Q: The target is an RES domain-containing protein from Cytophagales: MLLYRIIFAKYAEAKFAPGESGRWNLDGERVLYTSTSPALAMSETMAHRLGQGFLSAGYSLITFEVSDKLPLEEIHRSQLPDDWRLYSSYTTSQPLGSDWFRRKETLLLRVPSAVVPGDYNVVVNATHPEYDQLREVGREAFPFDQRFIQADQELKESRSQGVKEVKWGSRKK

The starting minibinder is: HFSEELVNAIADYLLQFGDETGDWEEALKLYFQFVMRVAEENDGDLSDETKQLFLDRLQEFMQKYKEQQAQQ

A model of the two together, with the target as the first chain:
């Protein structure tokens, strides 16, 4: 099974789990949040980072591999209130994740995504004896792409020169 | 000072890129880079409306990507 995580490109360590609280863990519970696809990992990062204002030189997509033979536990939508995707619903989701974390019966917890309905994340218990089974097998940097910088520049220049249209489809890249 | 016009123009361009090339993974990577660059340039000082617009347009890319994966 492949799992995906985005980190700041400047960091070498992809498995650092300091125990900061999240939707599925209490403060002090060391877990690693991963996604079941690169697309989901990007979506989760966008949703999480848009309000934080960190200056970054870029991001890396980390690919992990873990054996399909390892048991995982699942949290089902039926265990969650209808409004579970709201921030205020952490009081319902955190206890479910904490129970899994404290029992330490499985390395992996499969959870629904609050960001992309119908998709799943996998929470990994960083204190579980099998944590080393989560292996980094790939790392891809996301450098700045000049195409969107150029598009932003052209739109701003068009507006300052009184031109109201920008024909994006006519420009390569 | 960030505008809805810019978000929609970039999103429309990248959706057209995906439609023309069939490369929805690349389209999503480009959208991700754009969004994260804008957030960094504004120190995360974006209105709730702008953040929601980014996330709403994200769902369009995710839908296209997932449709492409399901056709395999």
């Amino acid at each position: 099974m492949l799992l995906y995580r985005i980190i700041f490109a400047k960091y070498a360590e992809a498995k650092f789990a300091p125990g900061e609280s999240g939707r599925w863990n209490l403060d002090g519970e060391r877990v690693l949040y991963t996604s079941t696809s690169p697309a989901l990992a990007m979506s989760e990062t966008m949703a999480h980072r848009l309000g934080q204002g960190f200056l970054s030189a870029g991001y890396s997509l980390i690919t992990f591999e873990v054996s399909d033979k390892l048991p995982l536990e699942e949290i089902h939508r039926s265990q969650l209130p209808d409004d579970w995707r709201l921030y205020s619903s952490y009081t319902t989701s955190q206890p479910l994740g904490s129970d899994w974390f404290r029992r330490k019966e499985t390395l992996l917890l499969r959870v629904p995504s609050a960001v992309v309905p119908g998709d799943y994340n996998v929470v990994v218990n960083a204190t579980h004896p099998e944590y080393d089974q989560l292996r980094e097998v790939g790392r891809e940097a996301f450098p700045f792409d000049q195409r969107f910088i150029q598009a932003d520049q052209e739109l701003k220049e068009s507006r300052s020169q009184g031109v109201k249209e920008v024909k994006w489809g006519s420009r390569k890249k | 000072h960030f505008s809805e016009e810019l978000v929609n123009a970039i999103a429309d361009y990248l959706l057209q890129f995906g439609d023309e090339t069939g490369d929805w993974e690349e389209a999503l990577k480009l959208y991700f880079q754009f969004v994260m660059r804008v957030a960094e340039e504004n120190d995360g000082d974006l209105s709730d409306e702008t953040k929601q617009l980014f996330l709403d347009r994200l769902q369009e890319f995710m839908q296209k990507y997932k449709e492409q994966q399901a056709q395999q």

A: Every structure and binding outcome here comes from computation, not measurement.

Q: What happens to binding when the binder carries p.Phe17Lys?

A: Predicted binding improves, and this variant becomes the parent. Phe17, in the binder's first helix, only grazes target Arg147, and lysine makes no steady contact. Binder Lys51 gains a hydrogen bond to the backbone of target Leu50. A polar side chain may suit a site where an aromatic ring finds little to pack against.

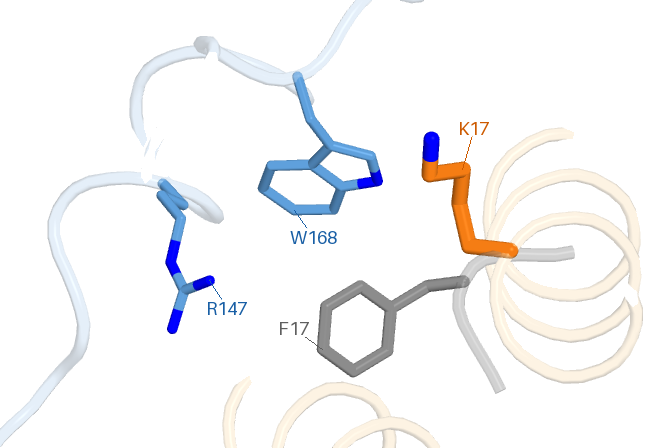
The p.Phe17Lys site, with the old side chain gray, the new one orange, and target Arg147 and Trp168 blue. Each close-up shows one of several predicted models, with close polar atoms joined by dashes; some don't hold up in repeat predictions, and the text doesn't count them.

Q: Is p.Phe32Ile + p.Val35Ile + p.Phe54Ile an improvement or a regression over the parent?

A: A predicted regression, with no reliable placement of the binder. In the parent, Phe32 nestles among target Ile6, Met42, Thr45, Met46 and Phe142, while binder Val35 and Phe54 both meet target Leu50. All three positions stay hydrophobic, so shape probably matters here, though no single replacement can be blamed.

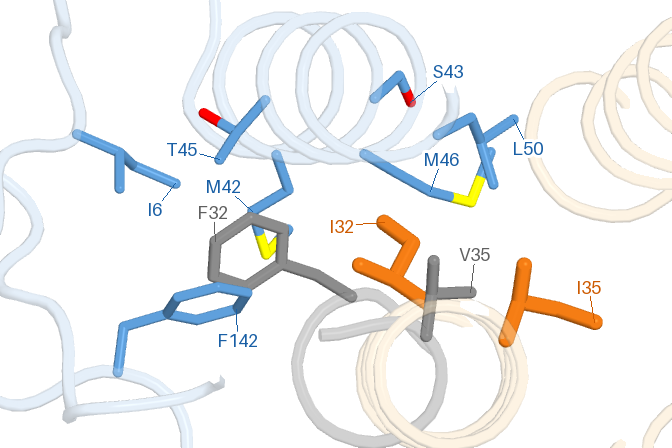
Replacements p.Phe32Ile + p.Val35Ile, with target Met42, Met46, Leu50 and Phe142.

Q: Should p.Leu6Glu + p.Gln16Lys be considered a gain-of-binding variant?

A: Yes, it is predicted to gain binding, and both first-helix replacements are kept. Binder position 6 trades target Leu155 for Val166, while position 16 has no steady contact before or after. Binder Ile10 now rests against target Trp168, and binder Tyr13 hydrogen-bonds to target Glu154, suggesting that the helix settles better against this region.

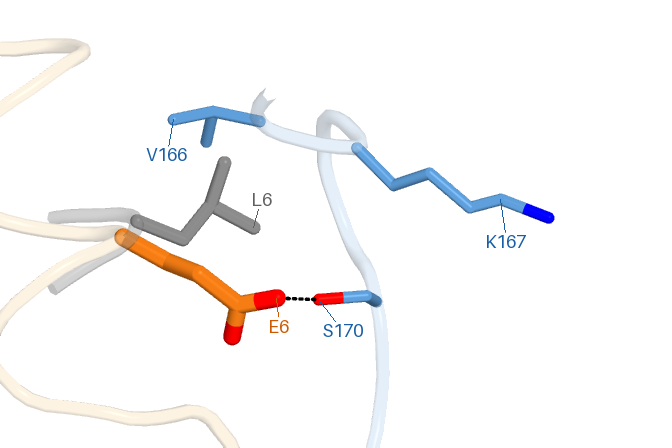
Replacement p.Leu6Glu, with the old binder overlaid on the new pose and target Val166, Lys167 and Ser170.

Q: I only have budget for variants that improve binding. Does p.Glu26Arg + p.Leu55Tyr qualify?

A: It doesn't; predicted binding falls sharply, and no dependable complex emerges. The parent's Glu26, in the second helix, forms a salt bridge with target Arg147, and its Leu55, in the third, lies against target Ala47 and Leu50. Arginine could bring charge repulsion and tyrosine could crowd its site, but the effects aren't separated.

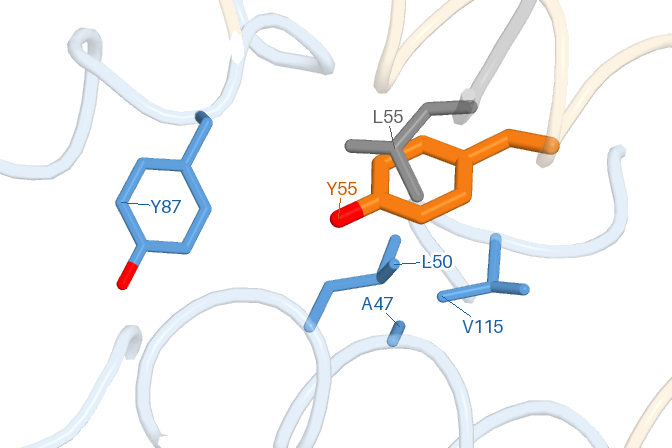
Replacement p.Leu55Tyr, with target Ala47, Leu50, Tyr87 and Val115.

Q: Is binding lower or higher after p.Ile10Val + p.Asp45Asn?

A: Lower, by prediction. The smaller valine meets target Leu155 instead of Trp168, and binder Tyr13, Phe34 and Met36 lose packing with target Ala151, Trp168 and Thr45, respectively. Binder position 45 is in a loop and makes no steady contact either way, so valine is the likelier cause, though it isn't isolated.

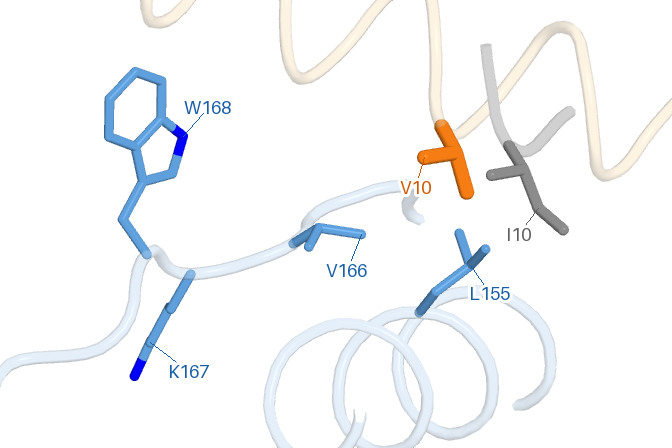
Replacement p.Ile10Val, with target Leu155 and Trp168.

Q: Suppose I introduce p.Ala39Leu. What happens to binding?

A: Computed binding decreases greatly. Binder Ala39, in the second helix, only brushes target Arg49, Leu50 and Gln52. Leucine packs against the first two, but binder Gln33 and Glu40 lose their hydrogen bonds to the target's Pro143 backbone and Tyr59. The added bulk may wedge the helix away from those partners.

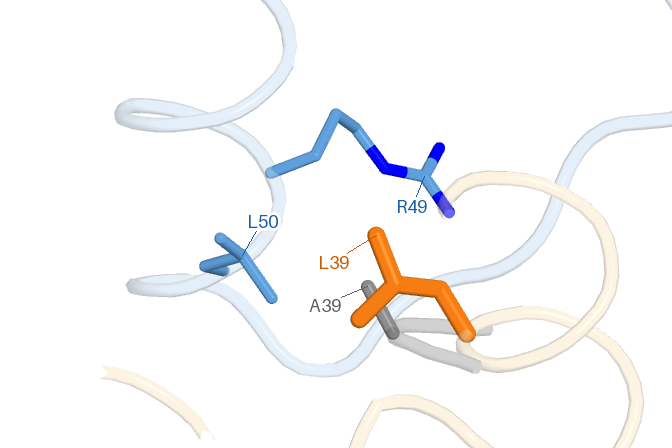
Replacement p.Ala39Leu, with target Arg49 and Leu50.

Q: What happens to binding when the binder carries p.Leu55His?

A: It is expected to deteriorate badly. Histidine gives up leucine's packing with target Ala47 and Leu50 and meets Val115 instead. Binder Ile10 and Glu40 also lose their packing with target Trp168 and Ser56. A polar ring seems a poor substitute for leucine on this aliphatic patch.

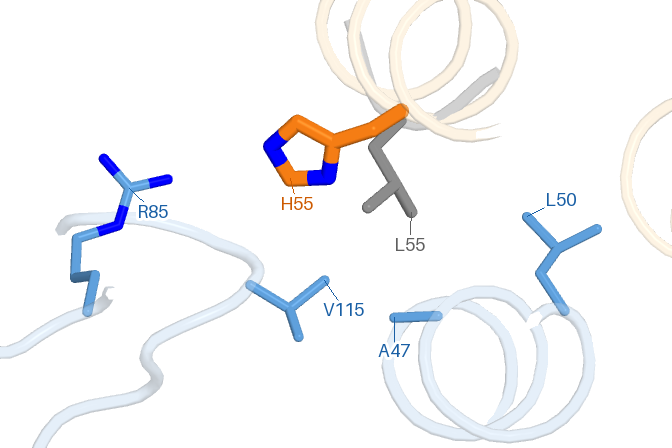
Replacement p.Leu55His, with target Ala47, Leu50 and Val115.

Q: Is p.Ile10Thr + p.Gln33Gly an improvement or a regression?

A: A regression in the predictions. Threonine, like valine, shifts from target Trp168 to Leu155. Glycine loses the glutamine's hydrogen bond to the backbone of target Pro143 and its packing with Phe144, and may also loosen the binder's second helix. Binder Arg37 ends up near the like-charged target Lys156. Either replacement could contribute.

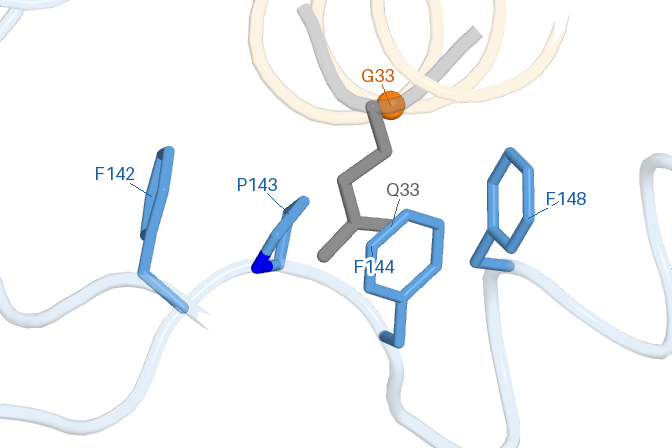
Replacement p.Gln33Gly, with target Pro143, Phe144 and Phe148.

Q: Does p.Glu6Asp + p.Asn42Leu count as a gain-of-binding variant?

A: No, it loses predicted binding. Binder Asp6 exchanges contact with target Val166 for a salt bridge to Arg159. In the binder's second helix, Leu42 loses asparagine's faint contact with target Ser170. These contacts don't readily explain the decline, but a new salt bridge evidently doesn't guarantee a better design.

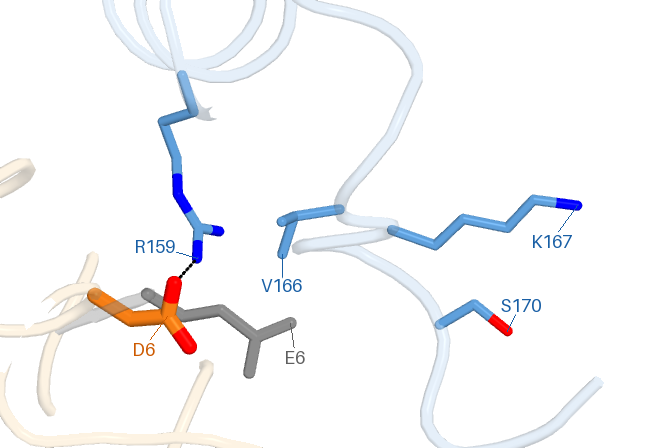
Replacement p.Glu6Asp, with target Arg159 and Val166.

Q: Does p.Glu40Asp + p.Gln59Asn qualify for my budget?

A: It doesn't; modelled binding goes down. Binder Glu40 lies against target Leu55 and Ser56 and hydrogen-bonds to Tyr59, while binder Gln59 bonds to the backbone of target Val115. Each replacement keeps the functional group but is one carbon shorter, and both bonds disappear, plausibly for lack of reach.

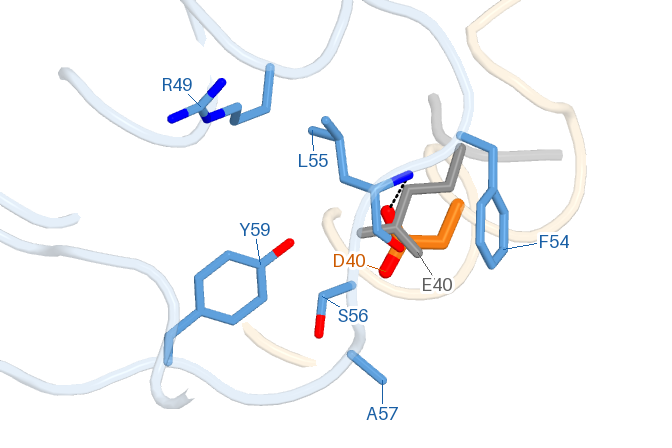
Replacement p.Glu40Asp, with target Leu55, Ser56 and Tyr59.

Q: Is binding lower or higher after p.Phe2Ile + p.Leu55Tyr?

A: Lower, as computed. Binder position 2 only skims the target either way. Tyr55 keeps leucine's packing and adds a hydrogen bond to the backbone of target Ala47, but the binder shifts, losing its salt bridge to target Arg147 and its hydrogen bond to Pro143. Accommodating the larger ring may cost more than the new bond returns.

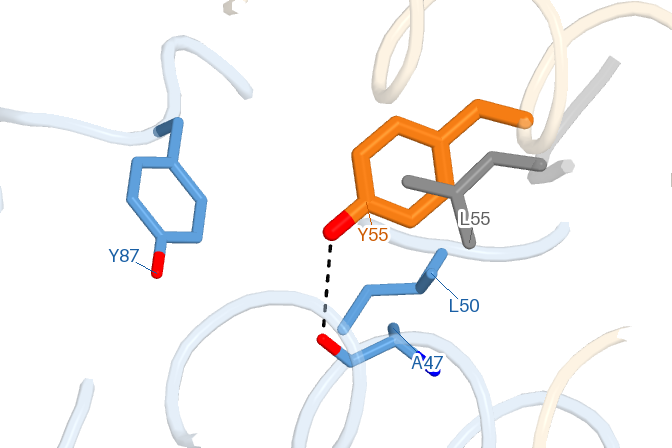
Replacement p.Leu55Tyr, with target Ala47, Leu50 and Tyr87.

Q: If I introduce p.Leu28Phe + p.Gln33Leu + p.Val35Met, what happens?

A: Predicted binding decreases steeply, leaving the binder's position uncertain. The parent's Leu28 fits against target Ala39 and Met42, and its Val35 against target Met46 and Leu50. Larger residues may overfill both sites, and leucine's side chain cannot make the hydrogen bond that binder Gln33 provides.

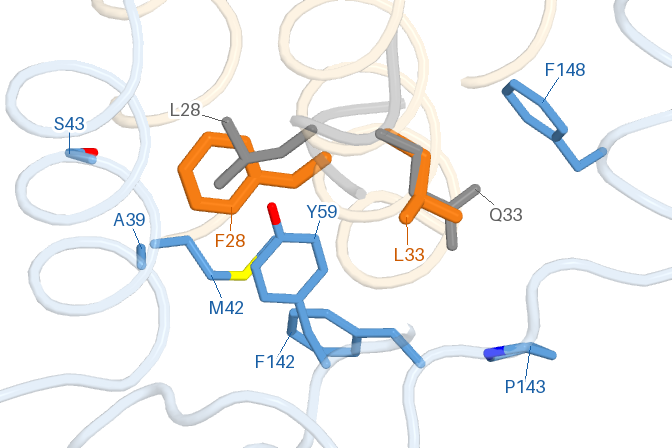
Replacements p.Leu28Phe + p.Gln33Leu, with target Ala39, Met42 and Pro143.

Q: What happens to binding with p.Glu41Ile?

A: It deteriorates in the model. Binder Glu41, in the second helix, lightly touches target Gly169, Ser170 and Arg171, whereas isoleucine finds no steady partner. Binder Gln33 gains packing with target Phe142, so the contacts give no clear explanation. A weak attraction to the arginine may be lost.

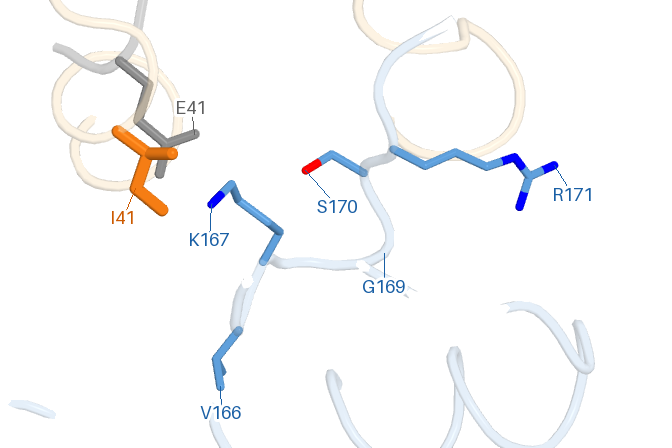
Replacement p.Glu41Ile, with target Gly169, Ser170 and Arg171.

Q: Is p.Val35Gln an improvement or a regression over the parent?

A: A large predicted regression, with no trustworthy bound arrangement. Binder Val35 sits against target Met46 and Leu50, where a longer, polar side chain would probably be buried without hydrogen-bond partners. This lone replacement shows that the position is sensitive in its own right.

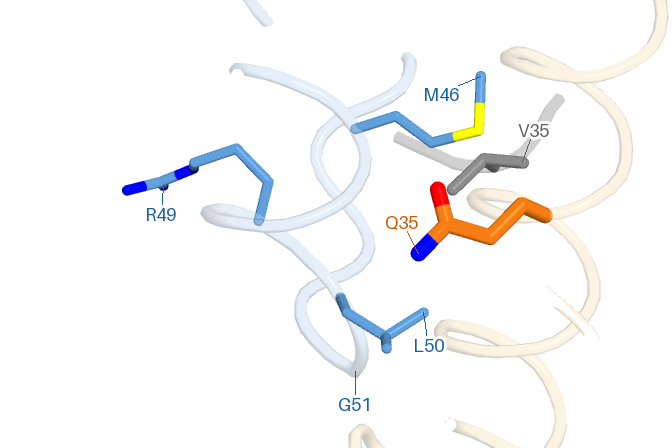
Replacement p.Val35Gln, with target Met46 and Leu50.

Q: Should p.Glu25Leu + p.Glu26Ala be considered a gain-of-binding variant?

A: Yes, it gains computed binding and becomes the parent. In the second helix, binder Glu25 has no steady partner, but leucine reaches target Pro38. Binder Ala26 gives up the salt bridge to target Arg147. Binder Lys51 gains a hydrogen bond to the target Leu50 backbone, while binder Glu40 loses its bond to target Tyr59. The new nonpolar contact may help outweigh those losses.

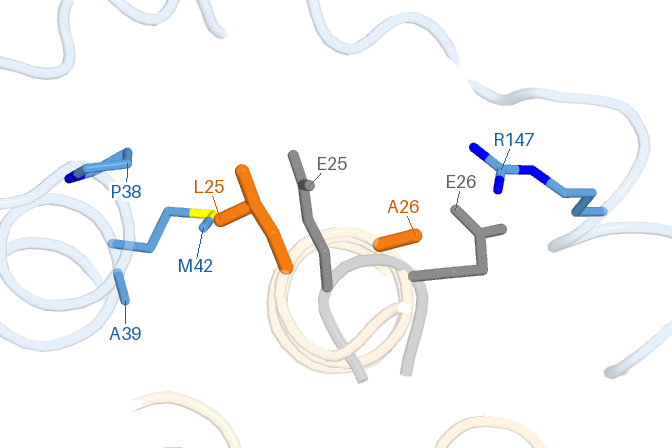
Replacements p.Glu25Leu + p.Glu26Ala, with target Pro38 and Arg147.

Q: Does p.Gln33Ser + p.Asn42Thr earn a place in my budget?

A: It doesn't; expected binding goes down. Serine loses the hydrogen bond to the backbone of target Pro143, probably because it is too short, while binder position 42 has no steady contact either way. Binder Tyr13 also loses packing with target Glu154, and binder Lys51 its bond to target Leu50.

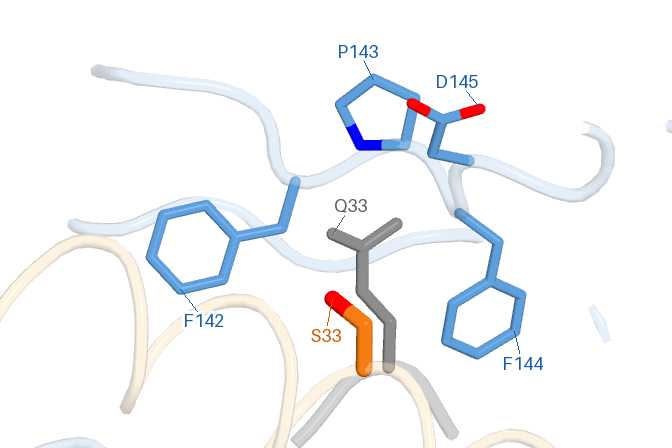
Replacement p.Gln33Ser, with target Pro143 and Phe144.

Q: Is binding lower or higher after p.Tyr13Ala + p.Leu28Gln + p.Leu58Asn?

A: Higher, by prediction, and all three pass into the parent. Binder Gln28 keeps leucine's packing with target Ala39 and Met42 and adds a hydrogen bond to that alanine's backbone. Binder Asn58, in the third helix, still meets target Met46 and now hydrogen-bonds to Ser43. Binder Ala13 gives up most of tyrosine's contact with target Ala151, Glu154 and Leu155. The amides plausibly fit because each finds a polar partner, though the credit can't be divided.

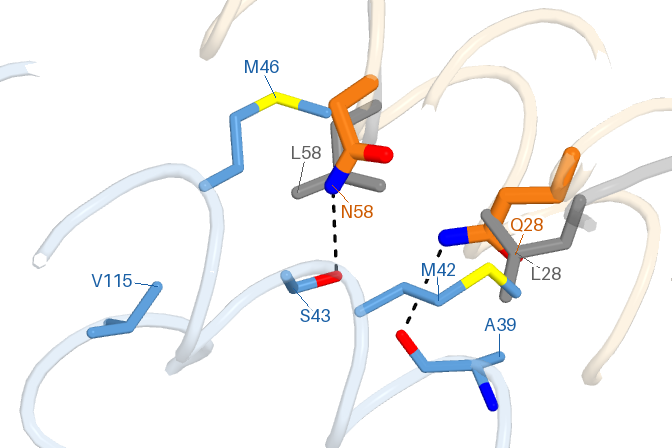
Replacements p.Leu28Gln + p.Leu58Asn, with target Ala39, Met42, Ser43 and Met46.

Q: Suppose I introduce p.Phe34Met + p.Met36Phe + p.Glu40Lys. What happens?

A: Predicted binding stays about the same, so the parent is retained. Binder position 34 has no steady contact either way. Binder Phe36 adds target Thr45 and Met46 to methionine's partners, Arg49 and Tyr59, and binder Lys40 leans on target Leu55. The extra second-helix packing brings no evident net benefit.

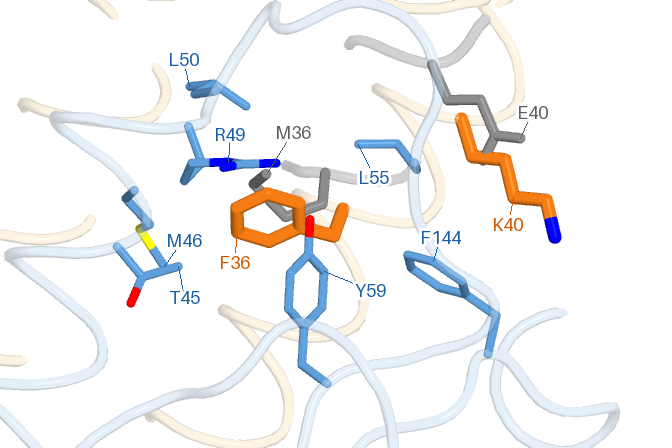
Replacements p.Met36Phe + p.Glu40Lys, with target Thr45, Met46, Arg49, Leu55 and Tyr59.

Q: Which design is best overall?

A: The one carrying p.Leu6Glu + p.Tyr13Ala + p.Gln16Lys + p.Phe17Lys + p.Glu25Leu + p.Glu26Ala + p.Leu28Gln + p.Leu58Asn. It has a confidently modelled interface and is predicted to bind far better than the start. Its sequence is: HFSEEEVNAIADALLKKGDETGDWLAAQKLYFQFVMRVAEENDGDLSDETKQLFLDRNQEFMQKYKEQQAQQ

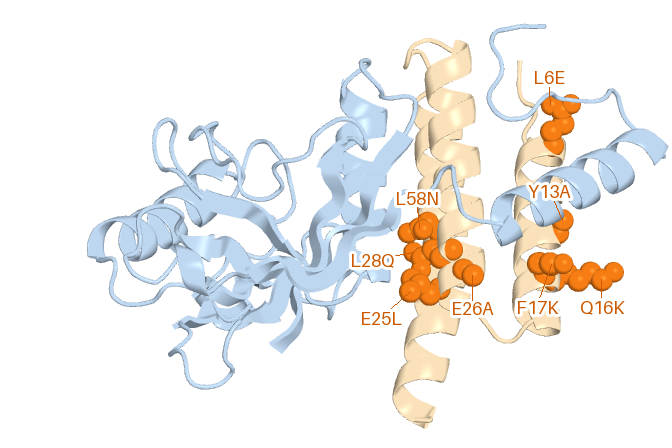
The whole final complex, with the target pale blue, the binder pale orange, and side chains that differ from the start as orange spheres.

Q: What does this target want from a binder?

A: The predictions favor a closely fitted hydrophobic face on the binder's second and third helices, covering target Met42, Met46 and Leu50. That face has aromatic Phe32 and Phe54, compact Val35 and aliphatic Leu55, with a small Ala39 alongside. Single replacements support the last three most directly.

Around it, they favor binder Leu25 against target Pro38, and amides at binder positions 28 and 58 that hydrogen-bond to target Ala39 and Ser43. Binder Gln33 seems worth keeping, although it is only ever replaced alongside other residues. In the final model, binder Glu6, Lys17, Lys29 and Lys66 form salt bridges with target Arg159, Glu154, Glu140 and Asp119, respectively.

On the binder, the predictions argue against bulk at position 39, polar rings at 55, a longer or polar side chain at 35, isoleucine at 41 and, less certainly, shorter side chains at 10, 33, 40 and 59. They favor new contacts that leave the central packing in place.